Tuning a minibinder against a GIY-YIG nuclease family protein

The surface covered by this binder runs across strands, loops and helices of a GIY-YIG nuclease family protein from Ulvibacterium marinum. It is rich in lysine, with aromatic and acidic side chains mixed in. The binder is a helical protein of 93 residues that faces it mainly with its second and third helices.

Target sequence: MTLPYAVYILKCANGQYYTGFSANLEKRLNAHQNGEVHFTKDKLPFQLVHVSYFVDKKKAYDFERYLKSGSGIAFRNKRLV

Starting binder: MSEFAREVIEEAEEYILEAGRSAVEAGGERALRILNGLIDNAELDAEDQIAAIEAKRGNEDLSEEERKEVLEELVRRLREGLLELKAEAERRQ

Computed backbone of the complex, before any changes:
């Protein structure tokens, strides 16, 4: 059974969190590790601290957007990281 | 190709090329690393952006055939644009 859409959270070396969306999390994490993603290139190493997988891309998109909002950040801090 | 498909290509292309332009403006050896990564990851980035745009719009998904056409065209445009940005970044070295 395949759950293709991931919403993931990285904890970067400077203590900041990065929230992302991908249909191929493994390749996306490799890109972060190789310094190929602008936001995280200067904040390596990182730790993958949360992943949520979705069948429905709209729910994944909505969840990523929620996690970037003020209430979503509070939820993340309390429940996910 | 439908109007929605063209809109997806244009929005995704602009989003990804803006990352390339930002790398060129930042300069240095890291600019080339970022640009090489964007070129190597063009299909990954295109697929993620197509899915994100469809999810954001919420009213229409590309058919399987349109998605294949959009992905192929988008990757072609990205490779061309990113190679031009890489050449610009190399000239600034």
């Amino acid at each position: 059974m395949t759950l293709p859409y991931a919403v993931y959270i990285l904890k970067c070396a400077n203590g900041q969190y990065y929230t992302g969306f991908s249909a191929n999390l493994e390749k996306r994490l490799n890109a972060h590790q190789n310094g190929e993603v602008h936001f995280t290139k200067d904040k390596l190493p990182f730790q993958l601290v949360h992943v949520s997988y979705f069948v429905d891309k709209k729910k994944a998109y909505d969840f990523e957007r929620y996690l970037k909002s003020g209430s979503g950040i509070a939820f993340r801090n309390k429940r996910l990281v | 190709m439908s109007e929605f498909a063209r809109e997806v290509i244009e929005e995704a292309e602009e989003y990804i090329l803006e990352a390339g332009r930002s790398a060129v403006e930042a300069g240095g050896e890291r600019a080339l690393r970022i640009l090489n990564g964007l070129i190597d990851n063009a299909e990954l980035d295109a697929e993620d952006q197509i899915a994100a745009i469809e999810a954001k719009r919420g009213n229409e998904d590309l058919s399987e055939e349109e998605r294949k056409e959009v992905l192929e065209e988008l990757v072609r445009r990205l490779r061309e644009g990113l190679l031009e940005l890489k050449a610009e970044a190399e000239r600034r070295q």

All structures and binding effects here are predictions from modelled interfaces, and none is a measurement. Each mutant is built on and compared with the template, meaning the leading design at that moment. Replacements always refer to the binder.

1. R33K makes no appreciable difference to the calculation, so the template stays. In helix 2, the binder's Arg33 only grazes target Asn34, Gly35 and Glu36. Lysine keeps the positive charge and still brushes Asn34 and Gly35, so little changes.

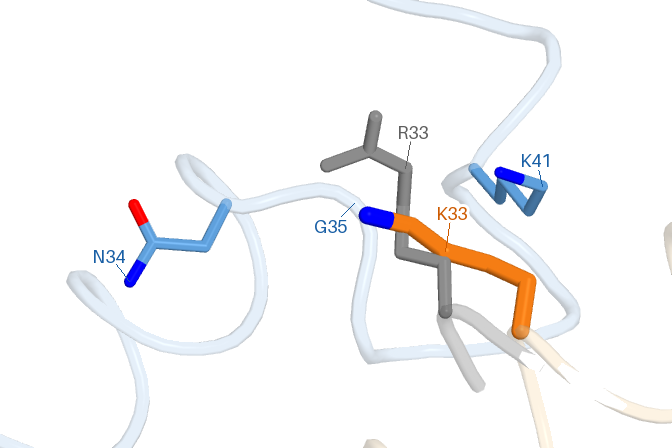
R33K near target Asn34, Gly35 and Lys41, with the old side chain in gray, the new one in orange and target residues in blue. Each close-up shows one of several predicted models, with close polar atoms joined by dashes; the text goes by what most predictions agree on, which may be fewer bonds.

2. D48I is strongly disfavored by the calculation. From helix 3, the binder's Asp48 hydrogen-bonds to target Ser22 and the backbone of Ala23, and forms a salt bridge with Arg28. Isoleucine is similar in size but can make none of these bonds, which probably explains why the mutant has no reliable binding pose.

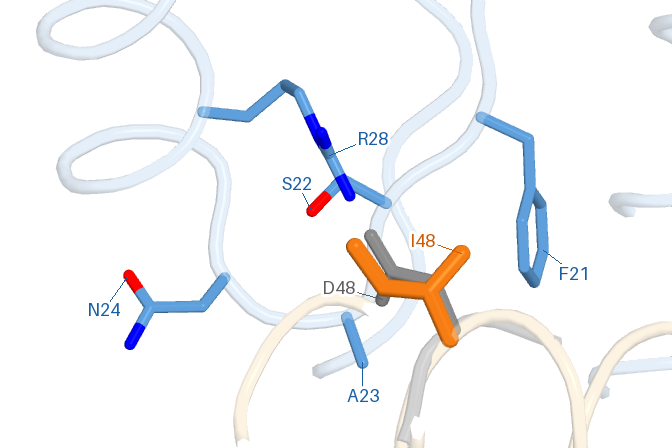
D48I overlaid on the template's pose, beside target Ser22, Ala23 and Arg28.

3. The calculation heavily disfavors I34M + N41I + K56W. In the template, binder Ile34 rests against target Glu36, Val37 and Lys41, the binder's loop residue Asn41 hydrogen-bonds to Glu36, and its Lys56 lies against target Tyr61. The mutant cannot be placed with confidence, and with all these sites disturbed together, no single replacement can be blamed.

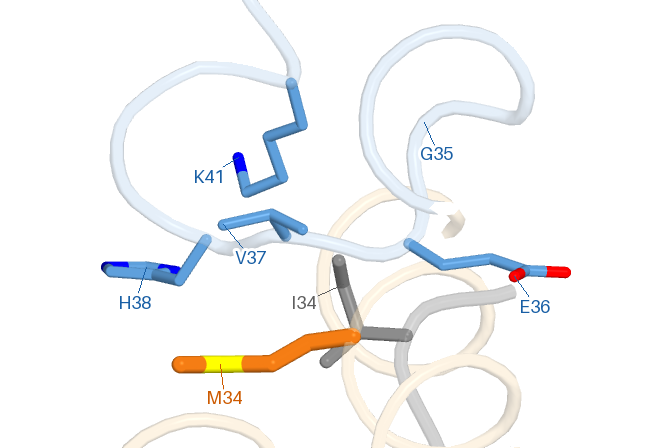
I34M overlaid on the template's pose, near target Glu36, Val37, His38 and Lys41.

4. A52K is favored by the calculation and becomes the template. The binder's Ala52, in helix 3, hardly reaches target Phe21 and Tyr61. Lysine lays its hydrocarbon chain against both rings and forms a salt bridge with target Glu64. A long, greasy stem with a charged tip seems well matched to aromatic residues bordered by an acid.

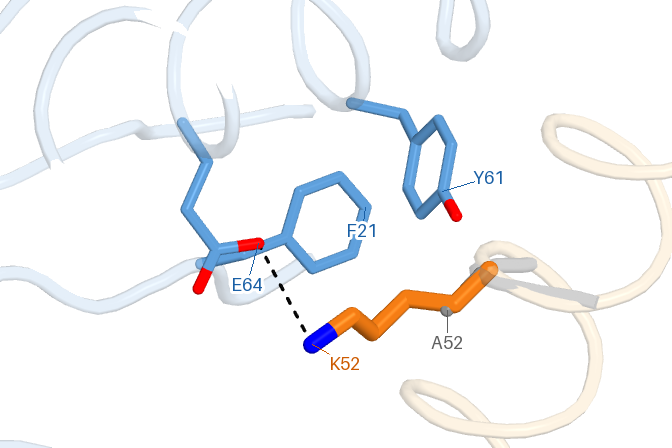
A52K with target Phe21, Tyr61 and Glu64.

5. R33A + L44N + K56M is sharply disfavored, and the model finds no dependable pose. Leu44, in the binder's helix 3, had been nestled against target Lys27 and Arg28, and asparagine offers less nonpolar surface to their long stems. That is a plausible cause, but binder positions 33 and 56 lose their positive charges at the same time.

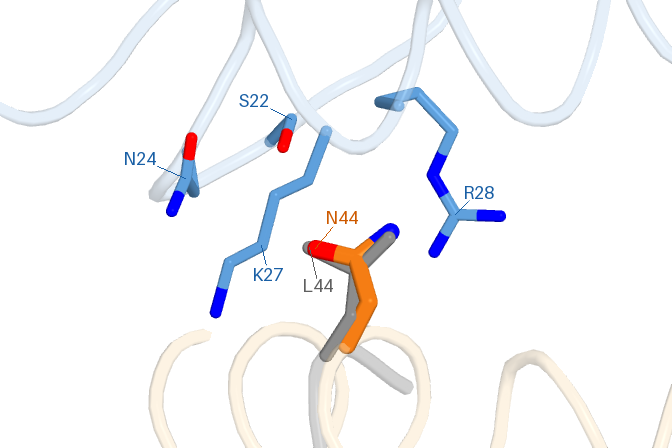
L44N near target Ser22, Asn24, Lys27 and Arg28.

6. The calculation favors R30A + A51V + A55G, which is carried forward. In helix 2, Ala30 gives up arginine's salt bridge to target Asp42, but keeps contact with target Lys41 without the repulsion between positive charges. Val51 touches target Tyr5 and Lys57 as well as Phe21, its only partner as alanine. Gly55 merely skims target Lys57, Lys58 and Tyr61, where alanine sat snugly. Elsewhere, binder Ile34 gains target His38 and Asp48 gains Phe21, while Lys52 loses Tyr61. Charge relief and a better fit may both help, but the credit belongs to the set.

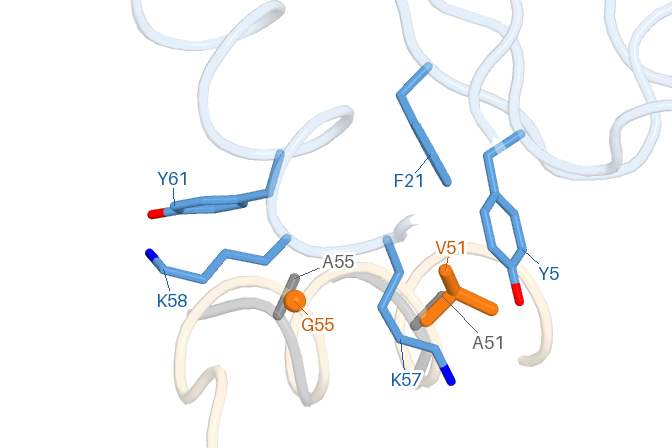
A51V and A55G with target Tyr5, Phe21, Lys57, Lys58 and Tyr61.

7. D48V + E54W + K56M is disfavored by a wide margin, with no trustworthy pose. Valine cannot maintain the bonds from binder Asp48 to target Ser22, Ala23 and Arg28, and tryptophan cannot replace the salt bridge from binder Glu54 to target Lys57. Given mutant 2, losing the aspartate might be enough, though the other replacements could contribute.

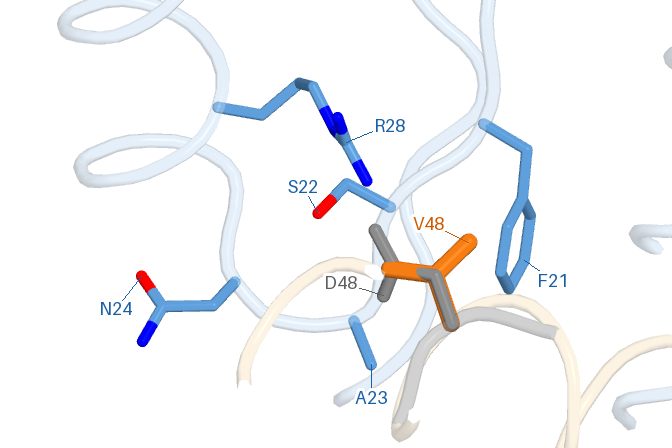
D48V overlaid on the template's pose, beside target Phe21, Ser22, Ala23 and Arg28.

8. G37K + G55L + D61Q is also strongly disfavored by the calculation. Both binder glycines lie close to the target, Gly37 by Glu36 and Gly55 by Lys57, Lys58 and Tyr61, so large side chains may crowd the interface. Glutamine also removes the charge that pairs the binder's loop residue Asp61 with target Lys57. The mutant's placement is too uncertain to tell these effects apart.

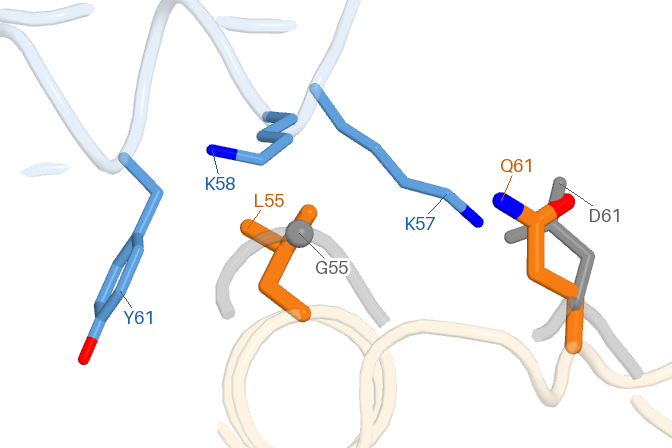
G55L and D61Q near target Lys57, Lys58 and Tyr61.

9. The calculation disfavors D40A + E54K + D61Y. Ala40 removes an acid from beside target Glu36, which ought to ease repulsion. However, binder Glu54 and Asp61 both formed salt bridges with target Lys57. Now Lys54 sets a positive charge against it and Tyr61 of the binder makes no lasting contact. Binder Arg67 no longer sits near Lys57, but the lost charge pairing probably outweighs any relief.

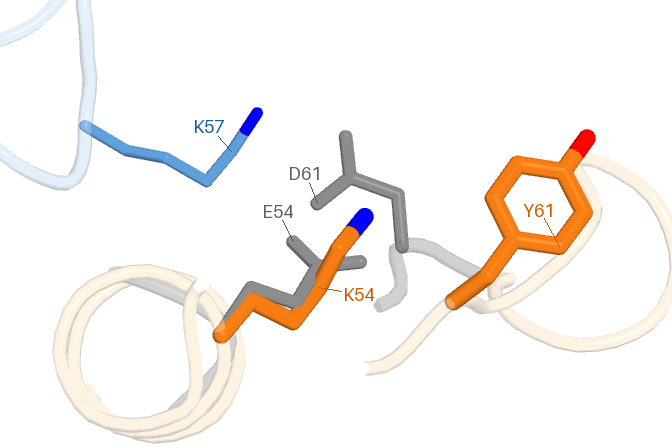
E54K and D61Y around target Lys57.

10. D48E is disfavored, though less severely than isoleucine at this position. Glutamate keeps the same modelled contacts with target Phe21, Ser22, Ala23 and Arg28, so these do not explain the drop. Perhaps its extra methylene group makes the same bonds harder to form without strain.

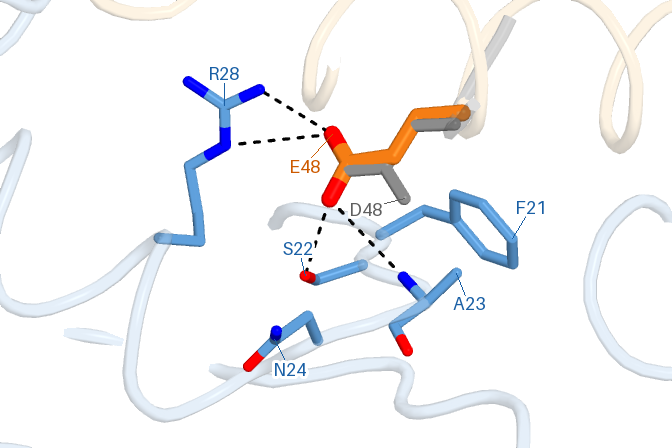
D48E with target Phe21, Ser22, Ala23 and Arg28.

11. I16V + A42P + D61E is favored by the calculation and takes over as the template. Binder Glu61 preserves the salt bridge to target Lys57, while positions 16, in helix 1, and 42, at the start of helix 3, have no stable target contact before or after. Binder Asp40 no longer sits near the like charge of target Glu36, and Asn41 loses its hydrogen bond to that residue. Proline often suits a helix's first turn and may reshape this corner, but the contacts give no clear reason for the gain.

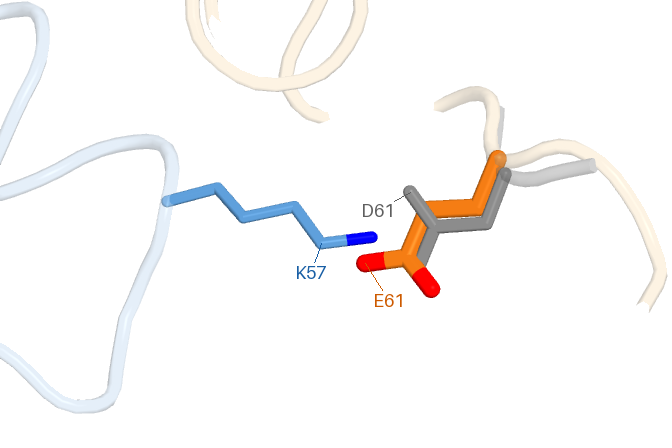
D61E beside target Lys57.

12. R33F + V51A + K56D is heavily disfavored. In this template, binder Arg33 hydrogen-bonds to the backbone of target Asn34 and Gly35, whereas phenylalanine cannot and only brushes Glu36. Ala51 retains target Tyr5 and Phe21 but falls short of Lys57, and binder Asp48 loses Phe21. Binder Asp56 adds a hydrogen bond to target Tyr61, and Lys52 touches that ring again, but these gains apparently do not compensate.

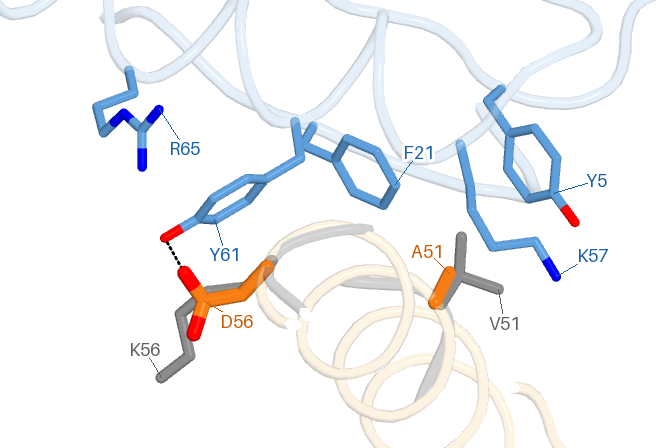
V51A and K56D with target Tyr5, Phe21, Lys57 and Tyr61.

13. The calculation disfavors V16I + R33K + G55A. Binder position 16 stays clear of the target. Lys33 touches target Gly35 but lacks arginine's backbone hydrogen bonds, which were absent when the same replacement was neutral in mutant 1. Ala55 presses against target Lys57 and Tyr61, and binder Lys52 regains Tyr61 while Glu54 loses its close fit with Lys57. The missing hydrogen bonds are a reasonable suspect, although their effect is not isolated.

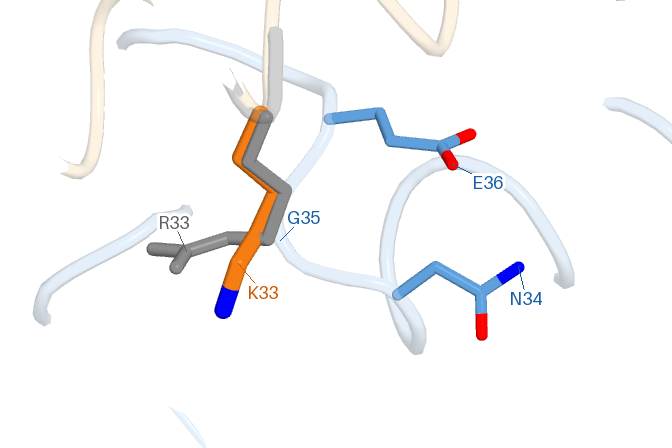
R33K near target Asn34, Gly35 and Glu36.

14. V51H is disfavored by the calculation. Histidine still meets target Tyr5 and Phe21, reaches Ala23, and exchanges valine's nonpolar contact with Lys57 for a hydrogen bond. A compact hydrophobic group seems to suit this aromatic patch better than a larger polar ring, even one that finds a bonding partner.

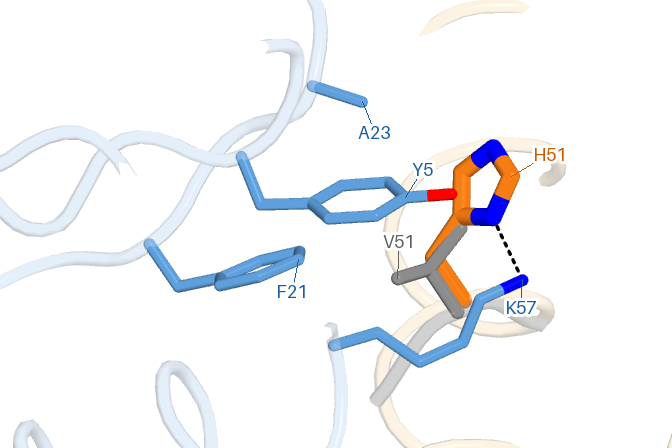
V51H with target Tyr5, Phe21, Ala23 and Lys57.

15. D45Q + K52Y + R67K is disfavored too. Binder Gln45 reduces a salt bridge with target Arg28 to a hydrogen bond. Tyr52 does the same at target Glu64, while lying against Phe21 and Tyr61 and avoiding lysine's repulsion with target Lys68. Lys67 leaves a positive charge near target Lys57. Binder Asn59 gains bonds to target Asp56 and Lys58, while Asp48 and Glu54 lose some packing. The salt bridges may be worth more than the added contacts.

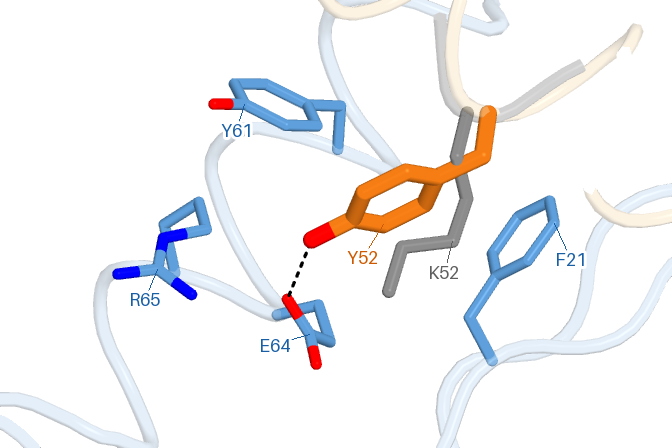
K52Y with target Phe21, Tyr61, Glu64 and Arg65.

16. The calculation strongly disfavors L44D. Aspartate forms a salt bridge with target Lys27, but gives up leucine's packing against Lys27 and Arg28. Although both target residues are positive, the binder seems to need their hydrocarbon stems here more than their charges.

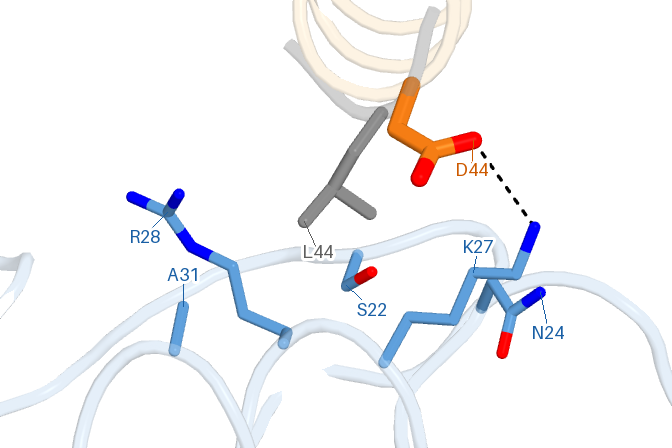
L44D near target Asn24, Lys27, Arg28 and Ala31.

17. G37K, this time alone, is disfavored by a large margin. Where the binder's glycine just skimmed target Glu36, lysine lies against it and forms a salt bridge. Meanwhile, binder Arg33 loses its packing with target Gly35, and Glu54 its packing with Lys57. The added bulk may unsettle the wider fit, which would also be consistent with mutant 8.

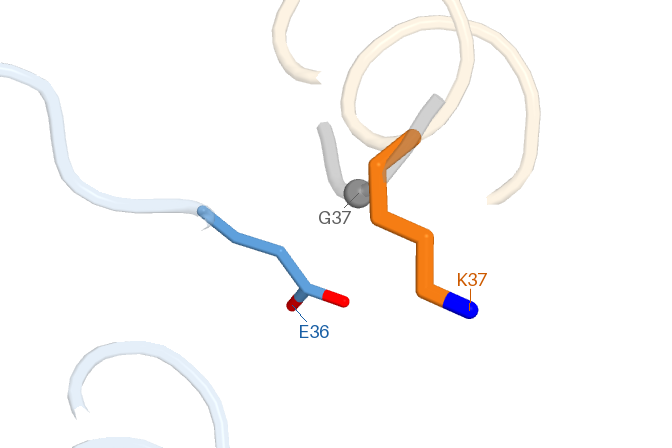
G37K beside target Glu36.

18. I34H is steeply disfavored by the calculation. The binder's isoleucine fits against target Glu36, His38 and Lys41. Histidine hydrogen-bonds to the Glu36 backbone and touches Val37, but loses Lys41. Binder Arg33 loses its hold on target Gly35 and Glu54 sits less closely against Lys57, although Asn59 gains bonds to target Asp56 and Lys58. Isoleucine's branched, nonpolar shape may help seat helix 2.

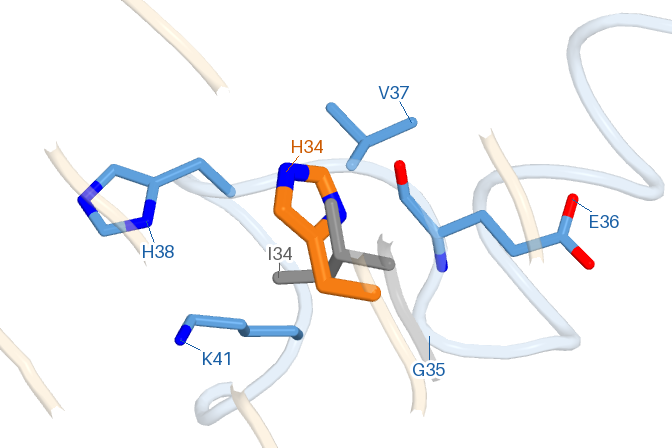
I34H with target Glu36, Val37, His38 and Lys41.

19. The calculation strongly disfavors L44K, leaving no convincing pose. Lysine would put a positive charge beside target Lys27 and Arg28, where leucine fitted. Since aspartate also fares badly, as does the mutant containing asparagine, the likely common problem is the loss of hydrophobic packing.

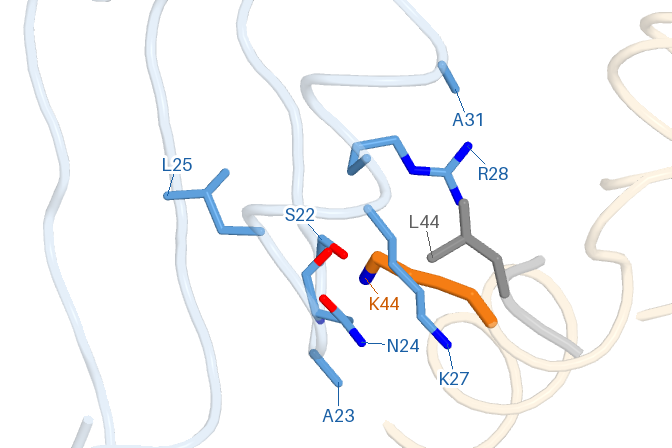
L44K overlaid on the template's pose, near target Asn24, Lys27, Arg28 and Ala31.

The best design overall is mutant 11, which carries I16V + R30A + A42P + A51V + A52K + A55G + D61E. The calculation favors it strongly over the starting binder, and its interface is predicted with confidence.

Final binder: MSEFAREVIEEAEEYVLEAGRSAVEAGGEAALRILNGLIDNPELDAEDQIVKIEGKRGNEELSEEERKEVLEELVRRLREGLLELKAEAERRQ

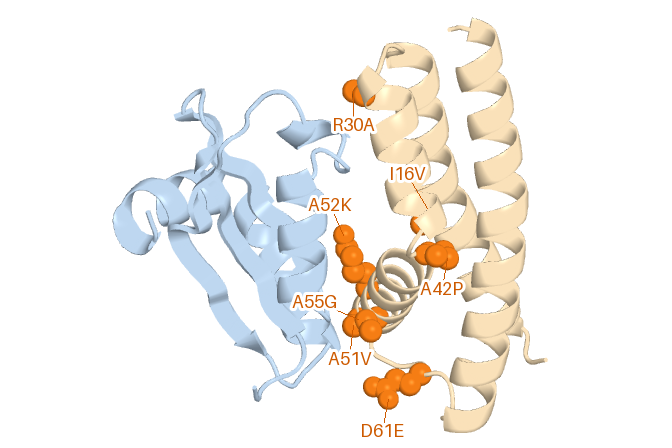
The final complex, with the target in pale blue, the binder in pale orange and side chains that differ from the start as orange spheres.

What does this target want from a binder? Along helix 3, the predictions favor aspartate at 48, bonded to target Ser22, Ala23 and Arg28, and leucine at 44 against the stems of target Lys27 and Arg28. Lysine at 52 is favored for reaching across target Phe21 to Glu64, and a compact hydrophobic residue such as valine at 51 for meeting target Tyr5, Phe21 and Lys57. With evidence only from combined replacements, they also favor keeping an acid at 45 for target Arg28, acids at 54 and 61 for target Lys57, lysine at 56 against target Tyr61, and glycine at 55.

Along helix 2, the predictions favor isoleucine at 34 against target Glu36, His38 and Lys41, and glycine over lysine at 37. More tentatively, they favor alanine at 30 beside target Lys41 and arginine at 33 for the backbone of target Asn34 and Gly35. The changes to avoid are charged or polar groups at 44, histidine at 34 or 51, bulk at 37, and a nonpolar or longer side chain at 48. On this surface, a new salt bridge or hydrogen bond tends not to improve predicted binding when it costs existing packing.